Engineer: What is the target, and where is the site?

Analyst: It is a LexA family protein from Alteromonas, possibly just one domain. The site spans strands and loops, with a hydrophobic patch, exposed backbone and scattered charges. All structures and outcomes here are computed, not measured.

Engineer: The target sequence is: MLKVLKLKIQAGIVGFESPASGYVEQSINLDSLLIDKPAATFIGLAQGNSMVGDGIFDGDLLIISRSEPIKDNAVVVCAVGGEFVCKRLDMRNRRLLSSSPDYPPYQISDADDFTIEGTVIRSVRLFKPLNIQ

The starting design, a 65-residue minibinder, is: NKEKKRREFKFVQKQQKNKAKKFSKEEYLEALKNLLEQAKEYAEDEEDYEEFLSLIDEFKEAYEN

How do they meet?

Analyst: On the binder's first helix, Phe11 rests against the target's Leu89, Met91, Ile108, Phe114 and Ile116, while Gln15 and Lys19 hydrogen-bond to target backbone. The second helix lies along the target's loops around Lys37 and Ser67.

Engineer: What does methionine in place of the binder's Glu8 do?

Analyst: It gives a predicted gain and becomes the best design so far. On the first helix, glutamate touches only the target's Met91, whereas methionine also reaches Asp72 and Arg92. An uncharged, flexible chain probably suits this partly greasy spot, although the binder's Lys19 loses its packing against Ile116.

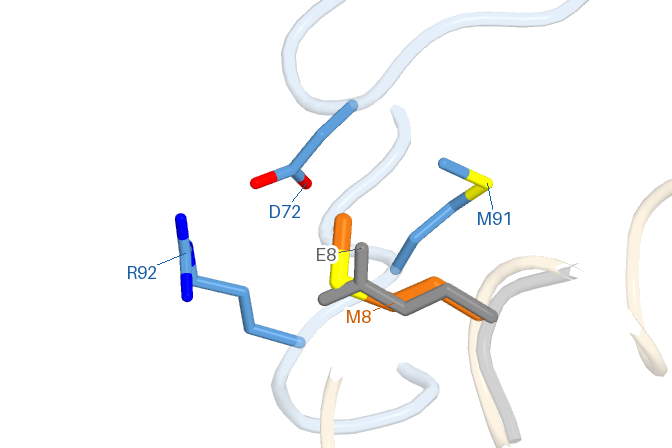
Methionine in place of Glu8 near Asp72, Met91 and Arg92, with the old side chain gray, the new one orange and target residues blue. Dashes in these pictures mark polar contacts in a single prediction; a bond that most other predictions lack is treated as absent in the text.

Engineer: And tryptophan in place of Glu30, on the second helix?

Analyst: That is a predicted loss against the Met8 design. Tryptophan lies against the target's Lys37 and Ser67 and hydrogen-bonds to the Ser67 backbone, but gives up glutamate's salt bridge to Lys37. Here the trade apparently does not pay.

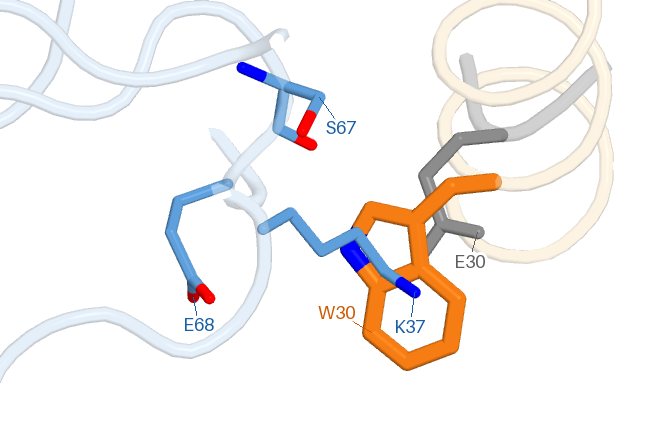
Tryptophan in place of Glu30, with the target's Lys37, Ser67 and Glu68.

Engineer: What about methionine in place of Glu27, a turn earlier?

Analyst: A predicted loss. Glutamate touches the target's Ala40 and forms a salt bridge with Arg66; methionine merely leans on Arg66. The binder's Glu30 also slips off Ser67. The charge pair seems worth keeping.

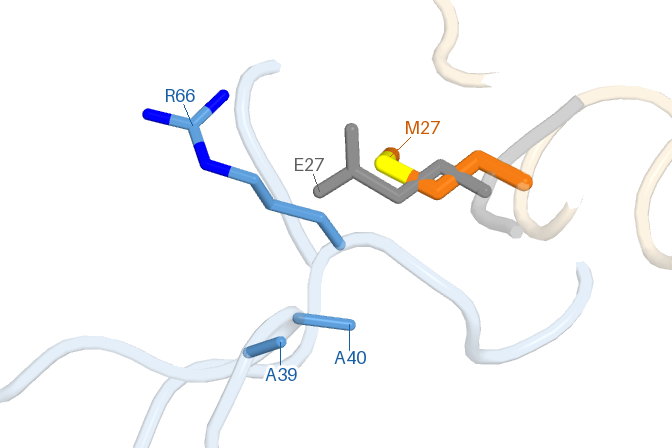
Methionine in place of Glu27, with the target's Ala39, Ala40 and Arg66.

Engineer: Suppose a mutant has arginine in place of both Glu27 and Glu30.

Analyst: The predicted loss is large, and no reliable binding arrangement emerges. The glutamates pair with the target's Arg66 and Lys37, so arginines would plausibly turn attraction into repulsion. Their separate shares are unknown.

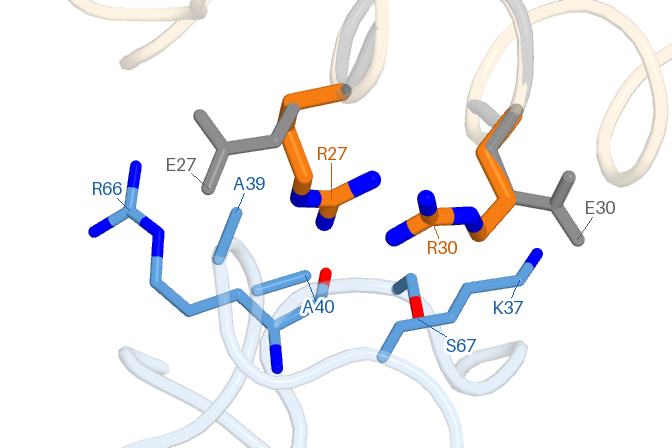
Arginine in place of Glu27 and Glu30, laid onto the earlier pose near the target's Lys37, Arg66 and Ser67.

Engineer: How about methionine in place of Glu30, with aspartate in place of Asn34?

Analyst: Together they bring a predicted loss. Methionine touches the target's Lys37 and Ser67 but cannot form the salt bridge. Aspartate stays against Pro69 but drops asparagine's hydrogen bond to the Ser67 backbone. Either could be responsible.

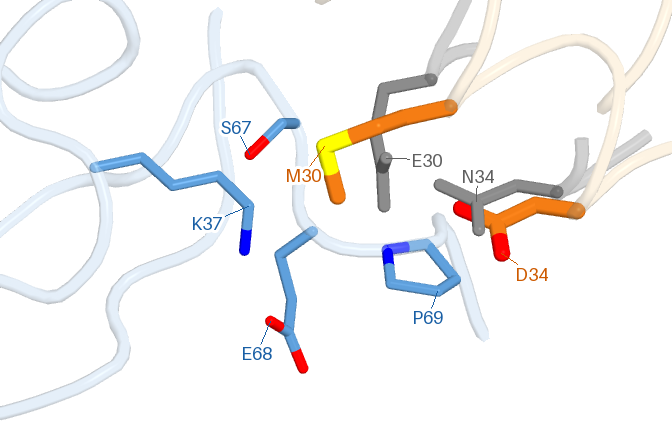
Methionine in place of Glu30 and aspartate in place of Asn34, with the target's Lys37, Ser67 and Pro69.

Engineer: And tyrosine in place of Gln15, with arginine in place of Tyr42?

Analyst: This mutant suffers a large predicted loss, leaving its placement uncertain. Gln15 hydrogen-bonds to the backbone of the target's Phe114 and Ile116, which a bulky ring could hardly reproduce. Tyr42, on the second helix, only grazes Met91. I suspect position 15, but the two are not separated.

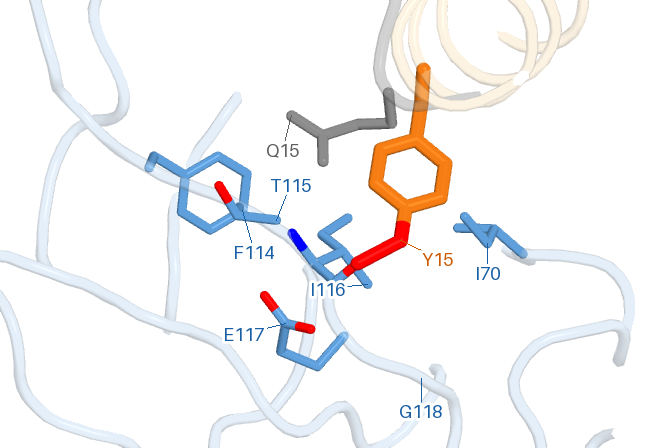
Tyrosine in place of Gln15, with the target's Ile70 and Phe114 through Gly118.

Engineer: What happens with arginine in place of Glu26?

Analyst: Essentially no predicted change, so the Met8 design stays. This second-helix glutamate only brushes the target's Ala39, and arginine finds no lasting partner, which may explain why the charge reversal is tolerated.

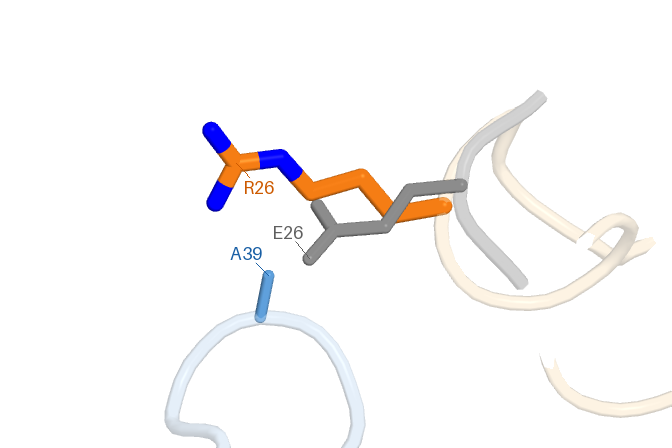
Arginine in place of Glu26, with the target's Ala39.

Engineer: Consider glutamate in place of Lys4, aspartate in place of Asn34 and isoleucine in place of Gln38.

Analyst: A large predicted loss follows, with no dependable pose. Lys4 is barely in reach of the target's Arg92 and Asn93, but Asn34 and Gln38 hydrogen-bond to the backbone of Ser67 and Ile70. Removing both amides may unfasten the second helix, though no single replacement can be blamed.

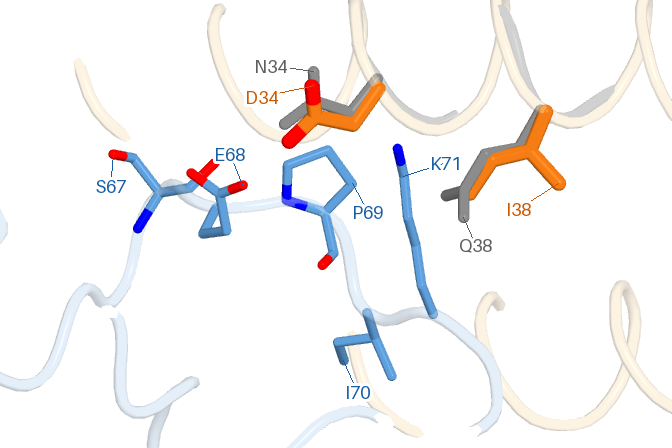
Aspartate in place of Asn34 and isoleucine in place of Gln38, laid onto the earlier pose beside the target's Ser67 through Lys71.

Engineer: What about arginine in place of Lys22, on the first helix?

Analyst: It earns a predicted gain and joins Met8 in the best design so far. Lysine pairs with the target's Glu117 in the starting design, but in the Met8 design only skims it and Arg66. Arginine makes the salt bridge to Glu117, probably helped by its longer reach and broad charged tip.

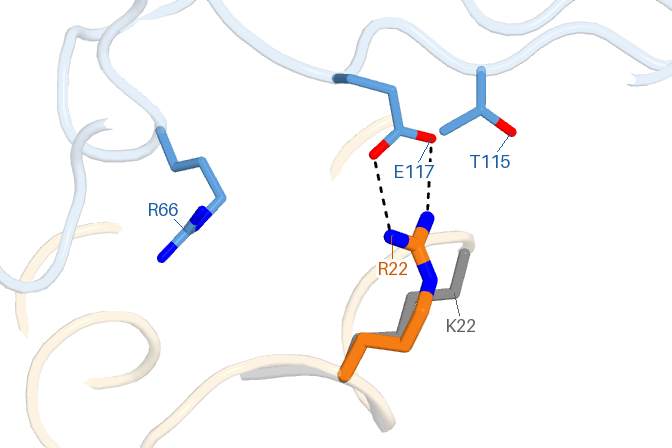
Arginine in place of Lys22, with the target's Arg66, Thr115 and Glu117.

Engineer: And glutamate in place of Arg7?

Analyst: The prediction is about level, so Arg7 stays. Arginine hardly meets the target's Arg92, and glutamate holds no steady contact. Nearby, the binder's Lys4 gains a hydrogen bond to the Arg92 backbone and Phe11 reaches Arg94, without net benefit.

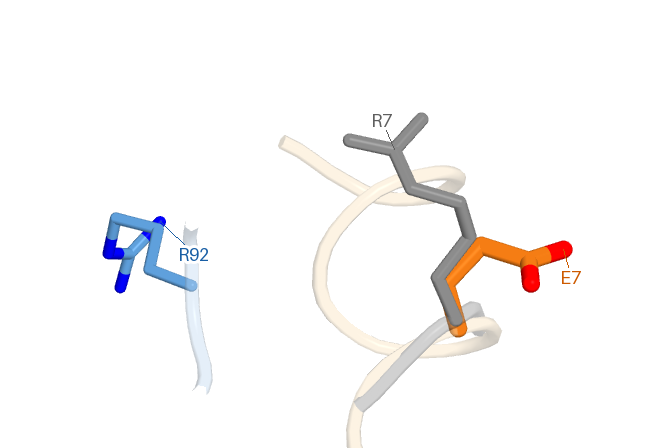
Glutamate in place of Arg7, with the target's Arg92.

Engineer: What does aspartate in place of Asn34 do alone?

Analyst: It causes a predicted loss. Contact with the target's Pro69 survives, but the hydrogen bond to the Ser67 backbone goes. Asparagine's amide can donate to a backbone carbonyl and aspartate cannot, which may also have hurt the earlier mutants containing it.

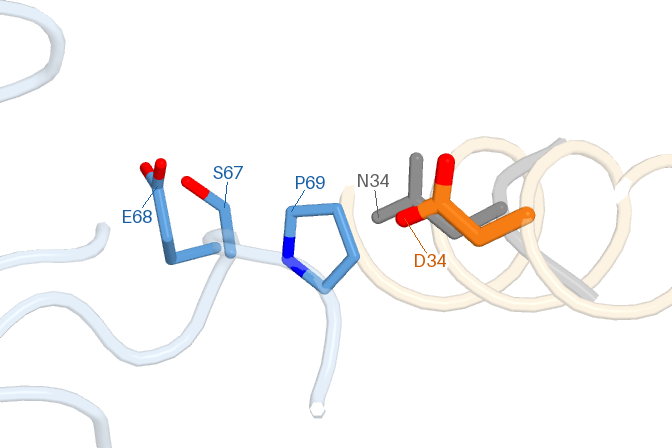
Aspartate in place of Asn34, with the target's Ser67, Glu68 and Pro69.

Engineer: Now take arginine in place of Glu26, tryptophan in place of Glu30 and glutamate in place of Lys33.

Analyst: The combination yields a predicted gain, and all three enter the best design so far. Tryptophan gives up the salt bridge to the target's Lys37 but covers Lys37, Ser67 and now Ala40. Neither Arg26 nor position 33, before or after, steadily touches the target. On an earlier design, Trp30 alone was a loss and Arg26 neutral, so context seems to matter; the contacts do not fully explain it.

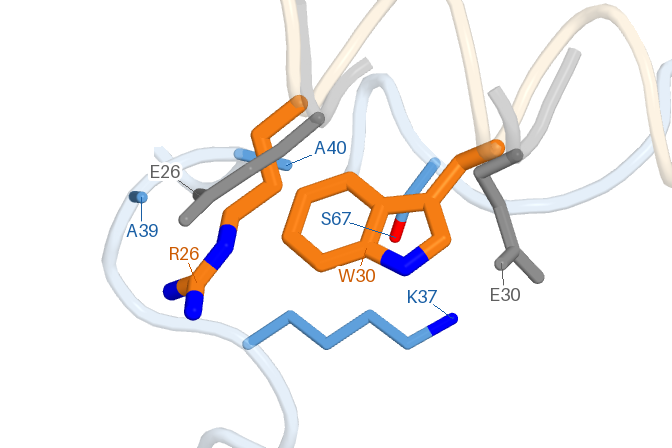
Arginine in place of Glu26 and tryptophan in place of Glu30, with the target's Lys37, Ala39, Ala40 and Ser67.

Engineer: How does isoleucine in place of Lys4 fare, with glutamine in place of Glu50?

Analyst: It shows a large predicted loss, and the binder cannot be placed with confidence. Lys4 only grazes the target's Arg92 and Asn93, and Glu50, on the third helix, has no stable target contact. The contacts offer no explanation.

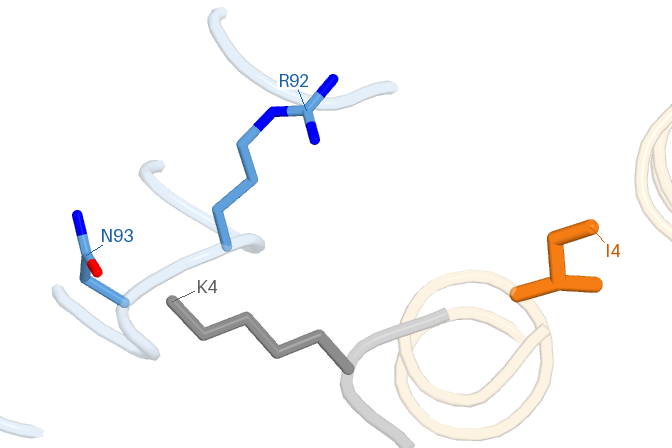
Isoleucine in place of Lys4, laid onto the earlier pose near the target's Arg92 and Asn93.

Engineer: And isoleucine in place of Lys4, with methionine in place of Gln13?

Analyst: This pair makes a predicted gain, and both carry into the best design so far. Isoleucine settles against the target's Arg92, while position 13 has no steady contact either way. The binder's Arg7 now hydrogen-bonds to the Arg92 backbone and lies against Arg94, despite their like charges. Since Ile4 appears in both mutants, its companion evidently matters, and it cannot take sole credit.

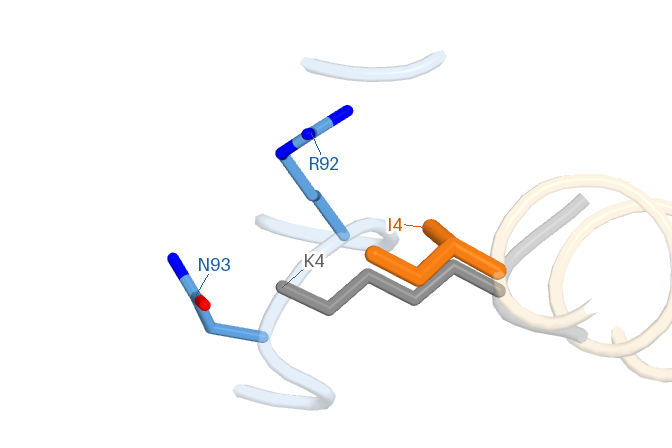
Isoleucine in place of Lys4, with the target's Arg92 and Asn93.

Engineer: What of alanine in place of Ile4, valine in place of Arg7 and arginine in place of Glu27?

Analyst: The result is a large predicted loss, with no trustworthy pose. The shorter side chains would likely forfeit contacts with the target's Arg92 and Arg94, and Arg27 would face Arg66 with a like charge instead of a salt bridge. That fits the other losses at position 27 without isolating the cause.

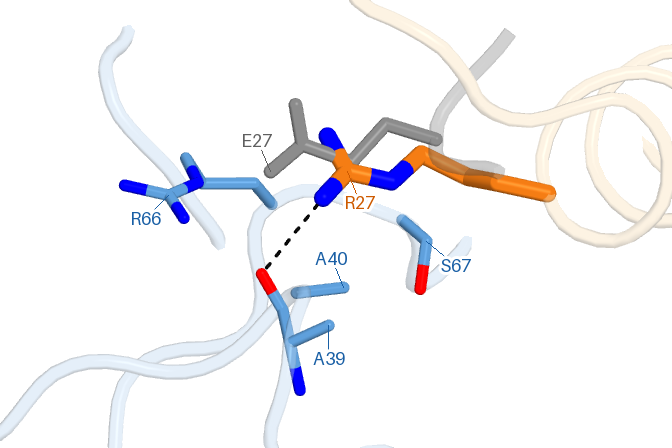
Arginine in place of Glu27, with the target's Ala39, Ala40, Arg66 and Ser67.

Engineer: And glutamine in place of Asn34?

Analyst: That comes out as a predicted loss. Glutamine still touches the target's Pro69 but misses the Ser67 backbone bond, and a new backbone hydrogen bond between the binder's Arg22 and the target's Arg66 does not compensate. Together with aspartate, this suggests that both the amide and its length matter.

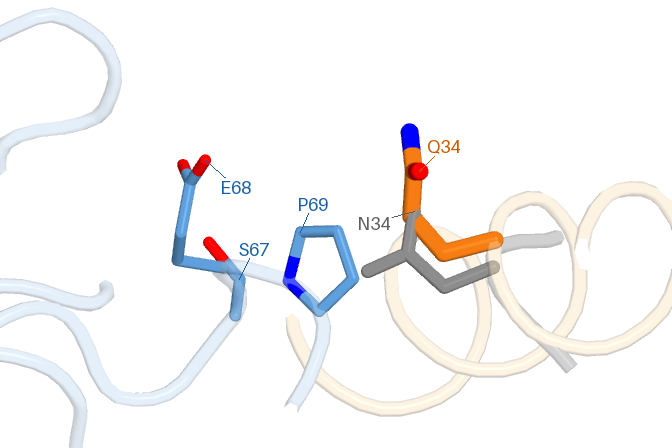
Glutamine in place of Asn34, with the target's Ser67, Glu68 and Pro69.

Engineer: Which design is best overall?

Analyst: The one carrying Ile4, Met8, Met13, Arg22, Arg26, Trp30 and Glu33. It shows a large predicted gain over the start, with a confidently modelled interface.

Its sequence is: NKEIKRRMFKFVMKQQKNKAKRFSKREYLWALENLLEQAKEYAEDEEDYEEFLSLIDEFKEAYEN

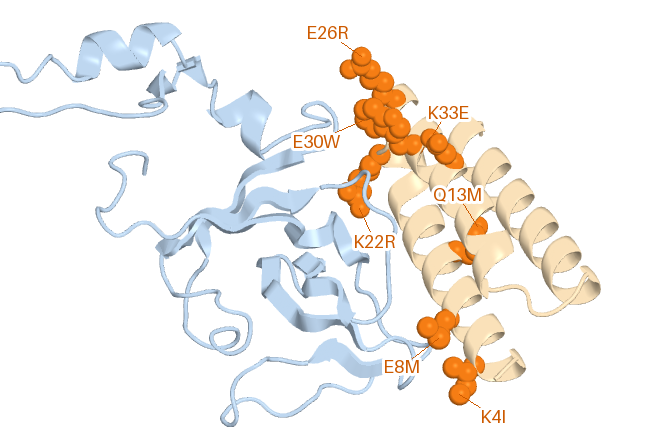
The whole final complex, with the target pale blue, the binder pale orange and side chains that differ from the start as orange spheres.

Engineer: So what does this target want from a binder?

Analyst: On the binder's first helix, the predictions favor hydrophobic side chains around the target's Met91: methionine at 8, alongside Phe11 and Val12, which were never varied. Arginine at 22 suits the target's Glu117. Gln15 and Lys19 hold the backbone around the target's Ile116, and Lys14 that of Asp110, though none was tested alone.

On the second helix, they favor glutamate at 27 for the target's Arg66, asparagine at 34 for the Ser67 backbone, and probably glutamine at 38 for the Ile70 backbone. Trp30 and Ile4 are favored only in particular combinations. The predictions argue against removing or reversing the charge at 27, against charging or lengthening the side chain at 34, and against assuming that a replacement behaves alike in every setting.